Antibody Fv design against an Orientia tsutsugamushi integrase DNA-binding domain-containing protein

Target sequence: MESISLKLTNRLLRKIKIPNEGTLIIHDEGEAKLKVKVSCTERKILSFEKKFRKEGIKIKIGEFPDLSIKEARKKAKELEN

Starting Fv: VH: EVQLQQSGAELVKAGASVKLSCPASGLTIRRHYMHWVKQRPEQGLEWIGRIDARSGSTKFDPKFQGKATITADTSSNTAYLQLSSLTSEDTAVYYCARDEDGSMAYWGQGTTLTVSS VL: DIQMTQSSSSFSVSLGDRVTITCKATEDVEEEVAWYQQKPGSAPRLLISGATTLQTGVPSRFSGSGSGKDYTLSITSLQTEDVATYYCQQYDNFPYTFGGGTKLEIK

The two are predicted to dock like this:
């Protein structure tokens, strides 16, 4: 349940320390609705999340490194609109 | 020793298809991306695409969509590039390379493809 | 797509020179830049990754620098074996793209 805000980059995600248990959530400073969940199993899931009528909408965009951060931001912008 | 030993030169007629191979020895492809790069005579390097050898997931330069197919067989530790509907524009040297954190650290010697009319 | 531009297609150089090859991206590539050396008849050789990281076995006279859109490869005290064509490449976003190459030639 740990969460931080950083500008996501491909290099950051390659070097990020994997949590011993649970997940680390990184909110992208480059695209406000984009985040990544870094699991203790080393998976890095990119998602779009926003609030709509006090509901959380969460959509999986893809998984790093199959999806670059620039691709993820583009997908998040498309989902916002 | 670590090697990407590409298949030998090919002479193929226009309109045909060809499948180039990139067997690896001394390293595994299973947990890596394998890239293919084109170089026309006396010209620069063009990235064709890559494959995640484990999952089969691919990415391509749009210029090669429909032209190129990239596959991998982890049991034979080999990556493949198939080119279809060959034209003279496909005459080039084709390199395979293994990814190391995004850059291409290991290269094959290249396969020369000549497309005759 | 991100374009990588090497402004010079060739340099005439002398042994012992300091040579600087530049590469400009059309957008910030977050230091996800590699430099390759290619000699005639041979495959490219990775020299630098991550804009600055010298690869094992590459002579220390090679170095890389840059950030954002602007990157350089430097060769100090040029040797005969450094006569080759040099390519930059970005791997920040798909498709990956190479610069057009810079060929070093002895005066």
């Amino acid at each position: 349940m740990e969460s931080i805000s950083l500008k996501l980059t491909n290099r950051l995600l390659r070097k990020i320390k994997i949590p011993n248990e649970g997940t680390l959530i990184i909110h992208d400073e480059g695209e406000a609705k984009l985040k990544v969940k870094v699991s203790c199993t080393e998976r890095k899931i990119l998602s779009f999340e926003k609030k709509f009528r006090k509901e959380g909408i969460k959509i999986k965009i893809g998984e790093f490194p199959d999806l670059s951060i620039k691709e993820a931001r583009k997908k998040a912008k498309e989902l916002e609109n | 020793e670590v090697q990407l030993q590409q298949s030998g030169a090919e002479l193929v007629k226009a309109g045909a298809s060809v499948k180039l191979s990139c067997p690896a020895s001394g390293l595994t492809i299973r947990r890596h991306y394998m890239h293919w790069v084109k170089q026309r005579p006396e010209q620069g390097l063009e990235w064709i695409g890559r494959i995640d050898a484990r999952s089969g997931s691919t990415k391509f330069d749009p210029k090669f969509q429909g032209k190129a197919t990239i596959t991998a067989d982890t049991s034979s530790n080999t990556a493949y590039l198939q080119l279809s509907s060959l034209t003279s524009e496909d005459t080039a040297v084709y390199y395979c390379a293994r990814d190391e954190d995004g850059s291409m650290a290991y290269w094959g010697q290249g396969t020369t493809l000549t497309v005759s009319s | 797509d991100i374009q990588m531009t090497q402004s010079s297609s060739s340099f005439s150089v002398s042994l012992g020179d300091r040579v600087t090859i530049t590469c400009k991206a059309t957008e910030d590539v977050e230091e996800e830049v590699a430099w390759y050396q290619q000699k005639p008849g041979s495959a490219p050789r990775l020299l630098i990754s991550g804009a600055t990281t010298l690869q094992t076995g590459v002579p220390s006279r090679f170095s890389g620098s840059g950030s954002g859109k602007d990157y350089t490869l430097s060769i100090t005290s040029l040797q005969t074996e450094d006569v080759a064509t040099y390519y930059c490449q970005q791997y920040d976003n798909f498709p990956y793209t190479f610069g057009g190459g810079t060929k070093l030639e002895i005066k």

The site spans helical residues Asn10, Arg11, Arg14, Lys15, Lys70 and Glu71, strand residue Glu42, and loop residues Lys7 and Pro65 to Ser68. Binder residues are marked HC (heavy chain) or LC (light chain) and numbered sequentially along each chain; residues without a prefix belong to the target. All structures and outcomes here are model predictions, untested by experiment.

At the start, acidic side chains of CDR-L1 pair with Lys7, Arg11, Arg14 and Lys70. CDR-L3 lies against Asn10, Ser68 and Lys70, while the heavy chain meets Pro65, Asp66 and Glu71. Each round modifies the parent, meaning the best design so far.

Round 1. LC Asn93→Ser, in CDR-L3, has a strongly negative predicted effect. The parent's asparagine hydrogen-bonds to Ser68 and rests against Lys70. Serine is polar but shorter, and may be unable to do both jobs. The variant has no reliable modelled pose, so its contacts cannot be read.

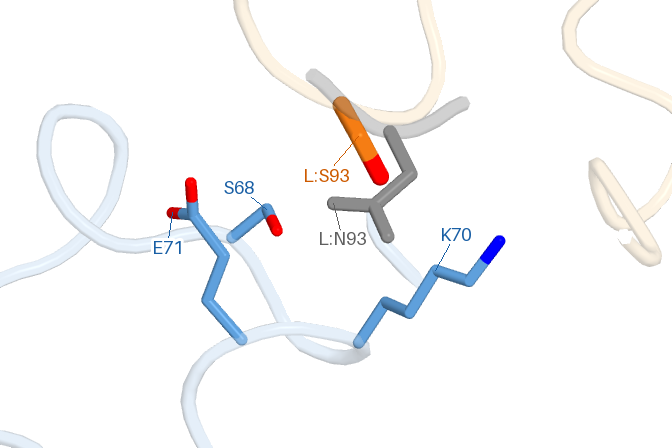
LC Asn93→Ser beside target Ser68, Lys70 and Glu71, with the old side chain in gray, the new one in orange and target residues in blue. Here and below, any dashes link polar atoms that lie close in one sampled model; some don't hold up in repeat predictions, and the text doesn't count them.

Round 2. With LC Asn93→Glu, predicted affinity is far lower, and again no dependable pose emerges. A carboxylate might seem suited to Lys70, but glutamate is longer, lacks the amide's hydrogen-bond donor and brings negative charge near Glu71. Together with serine, it suggests that polarity alone is not enough here.

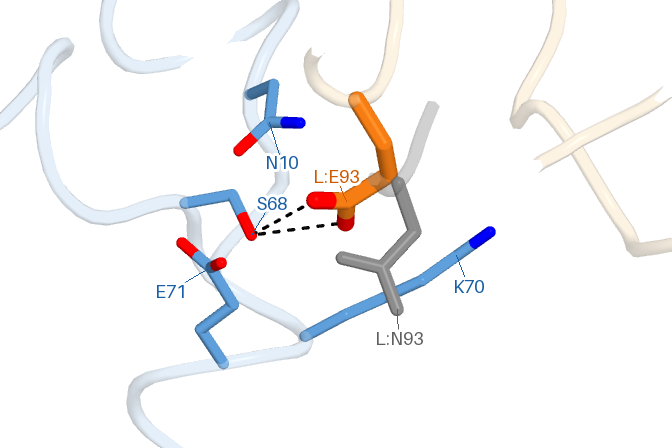
LC Asn93→Glu with target Asn10, Ser68, Lys70 and Glu71.

Round 3. HC Lys59→Arg in CDR-H2 and LC Gly50→Glu in CDR-L2 together outperform the parent in silico. The arginine keeps lysine's salt bridge to Glu71 and adds a hydrogen bond to the Asp66 backbone, as its broad guanidinium group allows. Where glycine had no steady contact, glutamate lies against Arg11 and pairs with Arg14 and Lys15. HC Asp101 also gains salt bridges to Arg14 and Lys15, while the HC Tyr33 hydrogen bond to Asp66 and the LC Glu27 bridge to Lys70 disappear. Better charge pairing is a plausible cause, though neither replacement can be credited alone. Both enter the new parent.

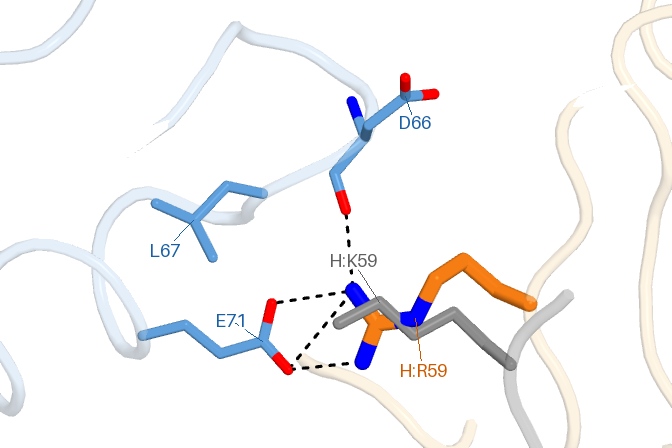
HC Lys59→Arg with target Asp66, Leu67 and Glu71.

Round 4. LC Phe94→Tyr, in CDR-L3, underperforms in silico. The ring still sits on Ser68, and tyrosine adds a hydrogen bond to the Pro65 backbone. HC Arg50 loses its own bond to that backbone and pairs with Asp66 instead, and HC Asp101 loses its bridges to Arg14 and Lys15. The contacts of HC Tyr33 with Asp66 and LC Glu27 with Lys70 return, but apparently do not compensate.

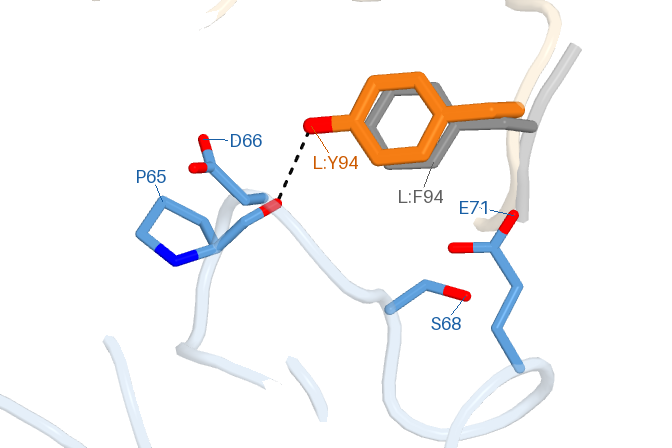
LC Phe94→Tyr with target Pro65, Asp66, Ser68 and Glu71.

Round 5. The predicted effect of LC Phe94→Pro is negative. Proline packs against Glu71 rather than Ser68, and new hydrogen bonds link HC Tyr33 to the Asp66 backbone and LC Glu32 to the Arg11 backbone. As with tyrosine, HC Arg50 lets go of Pro65 and the HC Asp101 bridges vanish. Phenylalanine may therefore help seat the Fv so that those other contacts can form.

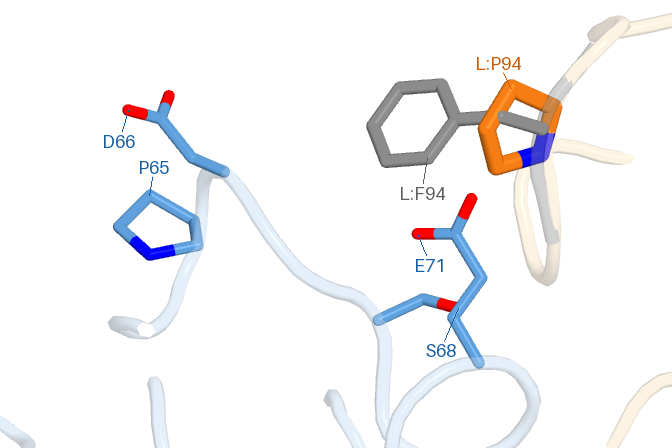
LC Phe94→Pro with target Pro65, Asp66, Ser68 and Glu71.

Round 6. LC Asn93→Thr underperforms by a wide margin in silico, leaving no trustworthy pose. Threonine is close to asparagine in size, but branches near the backbone and offers a hydroxyl in place of the amide. Taken with serine and glutamate, this points to a need for asparagine's particular reach and bonding geometry between Ser68 and Lys70.

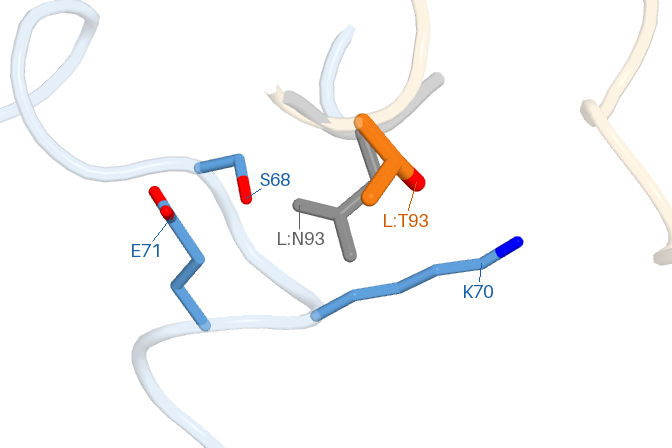
LC Asn93→Thr with target Ser68, Lys70 and Glu71.

Round 7. HC Gly102→Asp, in CDR-H3, lowers predicted affinity. Glycine only grazes Arg14, whereas aspartate forms a salt bridge with it. However, neighbouring HC Asp101 loses its bridges to Arg14 and Lys15. The adjacent acids may compete, or the loop may need glycine's flexibility.

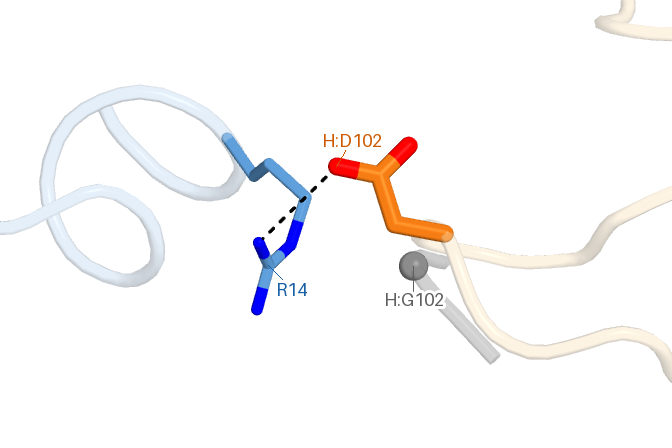
HC Gly102→Asp with target Arg14.

Round 8. For HC Asp99→Glu, also in CDR-H3, the predicted effect is positive. Neither side chain touches the target steadily, so the contacts do not explain the gain. An influence of the longer acid on loop shape is possible but speculative. This variant becomes the parent.

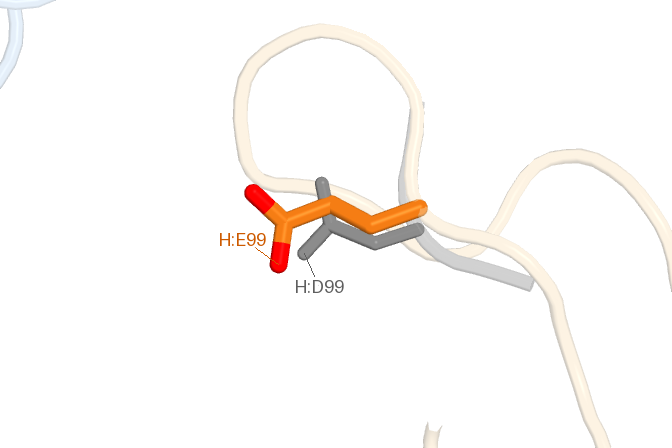
HC Asp99→Glu, with no target residue close enough to be drawn.

Round 9. Combining HC Asp101→Trp with LC Val29→Trp, in CDR-L1, gives much lower predicted affinity. The parent's aspartate pairs with Arg14 and Lys15 and makes a backbone hydrogen bond with Arg14; tryptophan merely packs against these residues. LC Glu50 also loses its bridge to Arg14. At LC position 29, both valine and tryptophan only brush Lys70. Lost charge pairing is a likely contributor, but the added bulk in CDR-L1 could matter too.

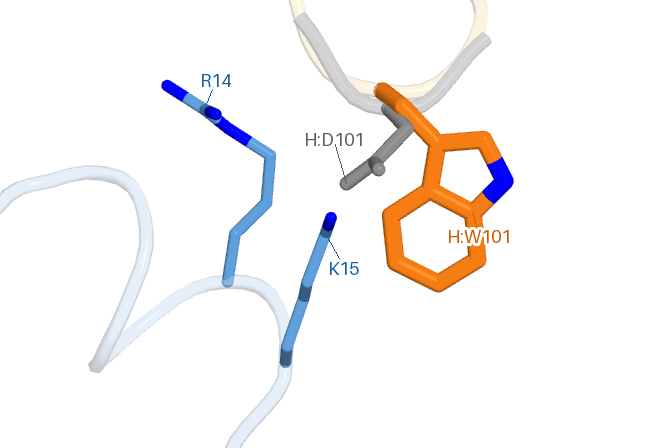
HC Asp101→Trp with target Arg14 and Lys15.

Round 10. LC Tyr91→Phe, in CDR-L3, has a negative predicted effect. Tyrosine lightly touches Asn10 and Arg14, and phenylalanine keeps only the light touch on Asn10. HC Asp101 loses its backbone hydrogen bond and its salt bridges. The hydroxyl may help organize the surroundings of Arg14 despite making little direct contact.

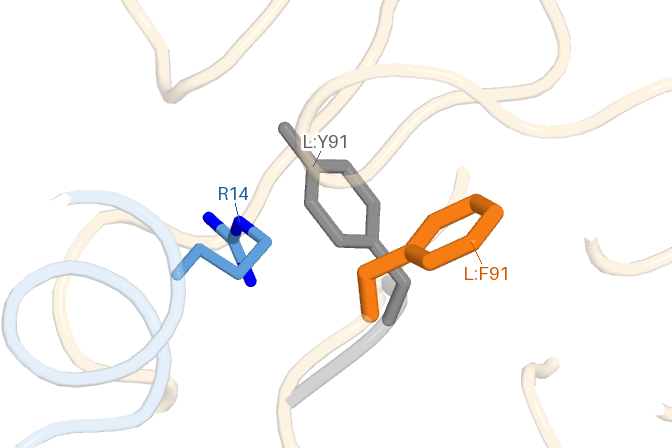
LC Tyr91→Phe with target Arg14.

Round 11. Predicted affinity falls sharply with HC Arg50→Phe, in CDR-H2. Arginine hydrogen-bonds to the Pro65 backbone, whereas phenylalanine has no side-chain donor and hardly reaches Pro65 or Asp66. The HC Asp101 bridges and the LC Glu50 bridge to Arg14 are lost as well, although HC Tyr33 regains Asp66 and LC Glu27 regains Lys70. The arginine seems to help position the whole interface.

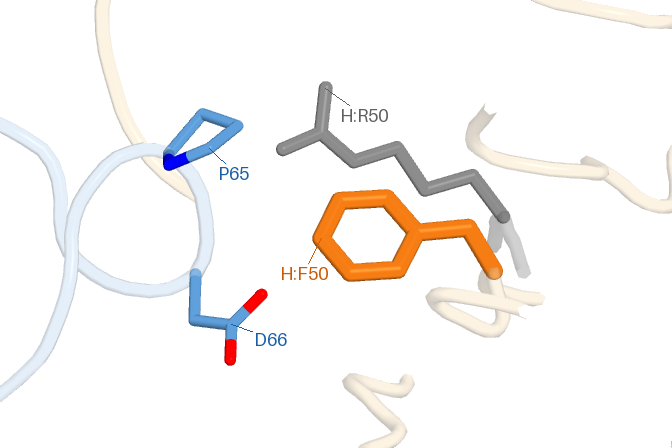
HC Arg50→Phe with target Pro65 and Asp66.

Round 12. HC Arg59→Tyr greatly underperforms in silico, and the model finds no convincing pose. Tyrosine cannot supply the salt bridge to Glu71 that both lysine and arginine make, and may also miss arginine's bond to the Asp66 backbone. This acidic part of the site appears to call for a long, positive side chain.

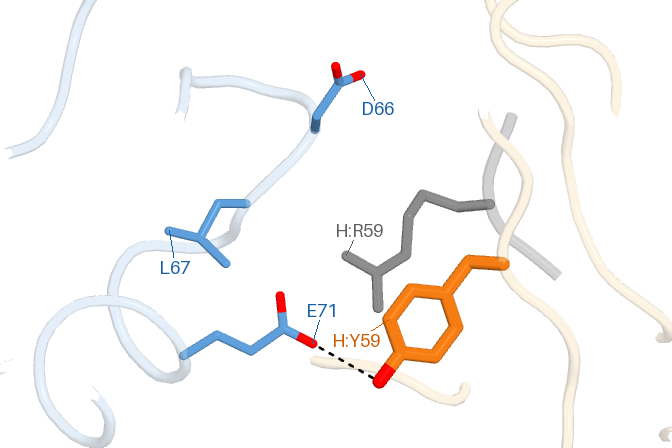
HC Arg59→Tyr with target Asp66, Leu67 and Glu71.

Round 13. The predicted effect of LC Asp92→Trp, in CDR-L3, is strongly negative. Aspartate hydrogen-bonds to Asn10 through backbone and side chain, and both packs and pairs with Lys70. With tryptophan, the pose is too uncertain to interpret. A large neutral ring probably fits poorly in this compact polar spot.

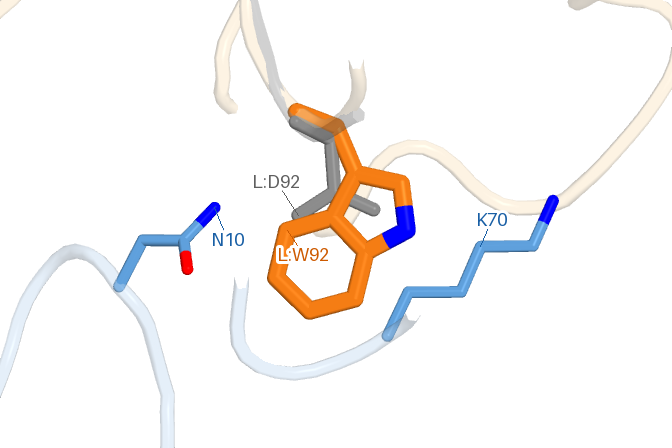
LC Asp92→Trp with target Asn10 and Lys70.

Round 14. LC Glu50→Asn together with LC Asp92→Ser yields lower predicted affinity. Asparagine stays against Arg11 but gives up the bridges to Arg14 and Lys15. Serine keeps the backbone bond to Asn10 and trades the Lys70 salt bridge for a hydrogen bond. LC Glu30 switches from Lys7 to Lys70, LC Glu32 engages Asn10, and HC Asp101 loses hold of Arg14. Removing acids from a basic surface plausibly explains the decline, though each replacement's share is unknown. Unlike tryptophan, the small serine is compatible with a defined pose.

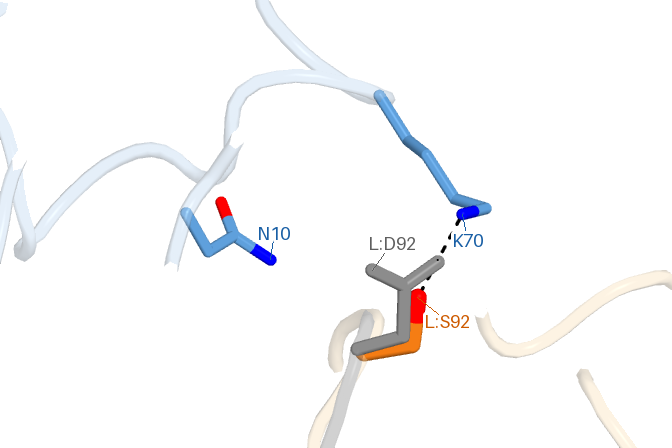
LC Asp92→Ser with target Asn10 and Lys70.

Round 15. HC Tyr33→Leu, in CDR-H1, outperforms the parent in silico. Leucine packs against Pro65 as tyrosine does, HC Arg50 now packs there too, and LC Glu27 recovers its bridge to Lys70. Tyrosine's hydrogen bond to Asp66 is already absent in the parent, so the smaller hydrophobic residue sacrifices little and may let the arginine settle closer. The replacement is kept.

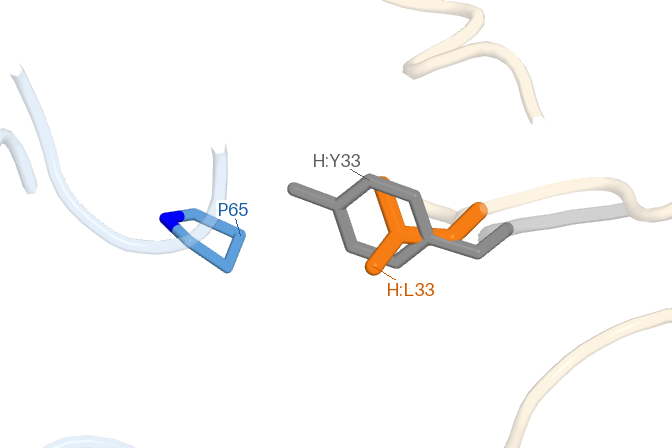
HC Tyr33→Leu with target Pro65.

The best design comes from round 15 and carries HC Tyr33→Leu, HC Lys59→Arg, HC Asp99→Glu and LC Gly50→Glu. Its predicted affinity is far higher than that of the starting Fv, and its interface is modelled with confidence.

Final Fv: VH: EVQLQQSGAELVKAGASVKLSCPASGLTIRRHLMHWVKQRPEQGLEWIGRIDARSGSTRFDPKFQGKATITADTSSNTAYLQLSSLTSEDTAVYYCAREEDGSMAYWGQGTTLTVSS VL: DIQMTQSSSSFSVSLGDRVTITCKATEDVEEEVAWYQQKPGSAPRLLISEATTLQTGVPSRFSGSGSGKDYTLSITSLQTEDVATYYCQQYDNFPYTFGGGTKLEIK

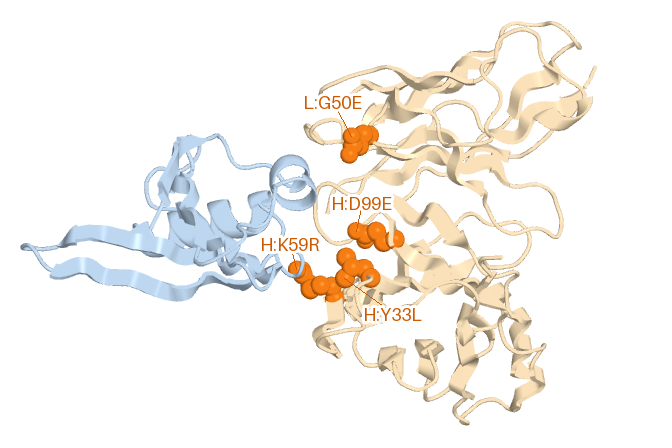
The whole final complex, with the target in pale blue, the binder in pale orange and side chains that differ from the start as orange spheres.

For this target, the predictions favor acids facing Arg11, Arg14 and Lys15, supplied by LC Glu32, LC Glu50 and HC Asp101. The HC Asp101 bridges disappear in many underperforming variants, so they are worth checking even after distant replacements. Around Asn10, Ser68 and Lys70, the preferred CDR-L3 has a small acid at LC 92, asparagine at LC 93 and phenylalanine at LC 94, supported by LC Tyr91.

On the stretch from Pro65 to Glu71, the predictions favor long, positive hydrogen-bond donors, HC Arg50 and HC Arg59, with a modest hydrophobic side chain, HC Leu33, on Pro65. HC Glu99 is preferred for reasons that remain unclear. In the final model, HC Arg31 and HC Arg54 pair with Glu42, and HC Asp52 sits near the like-charged Asp66, but no round probes these positions.

The predictions argue against aromatic rings in place of the charged interface residues, against changing LC Asn93, and against crowding another acid into HC 102. They also disfavor gaining a local hydrogen bond or salt bridge at the cost of established contacts elsewhere.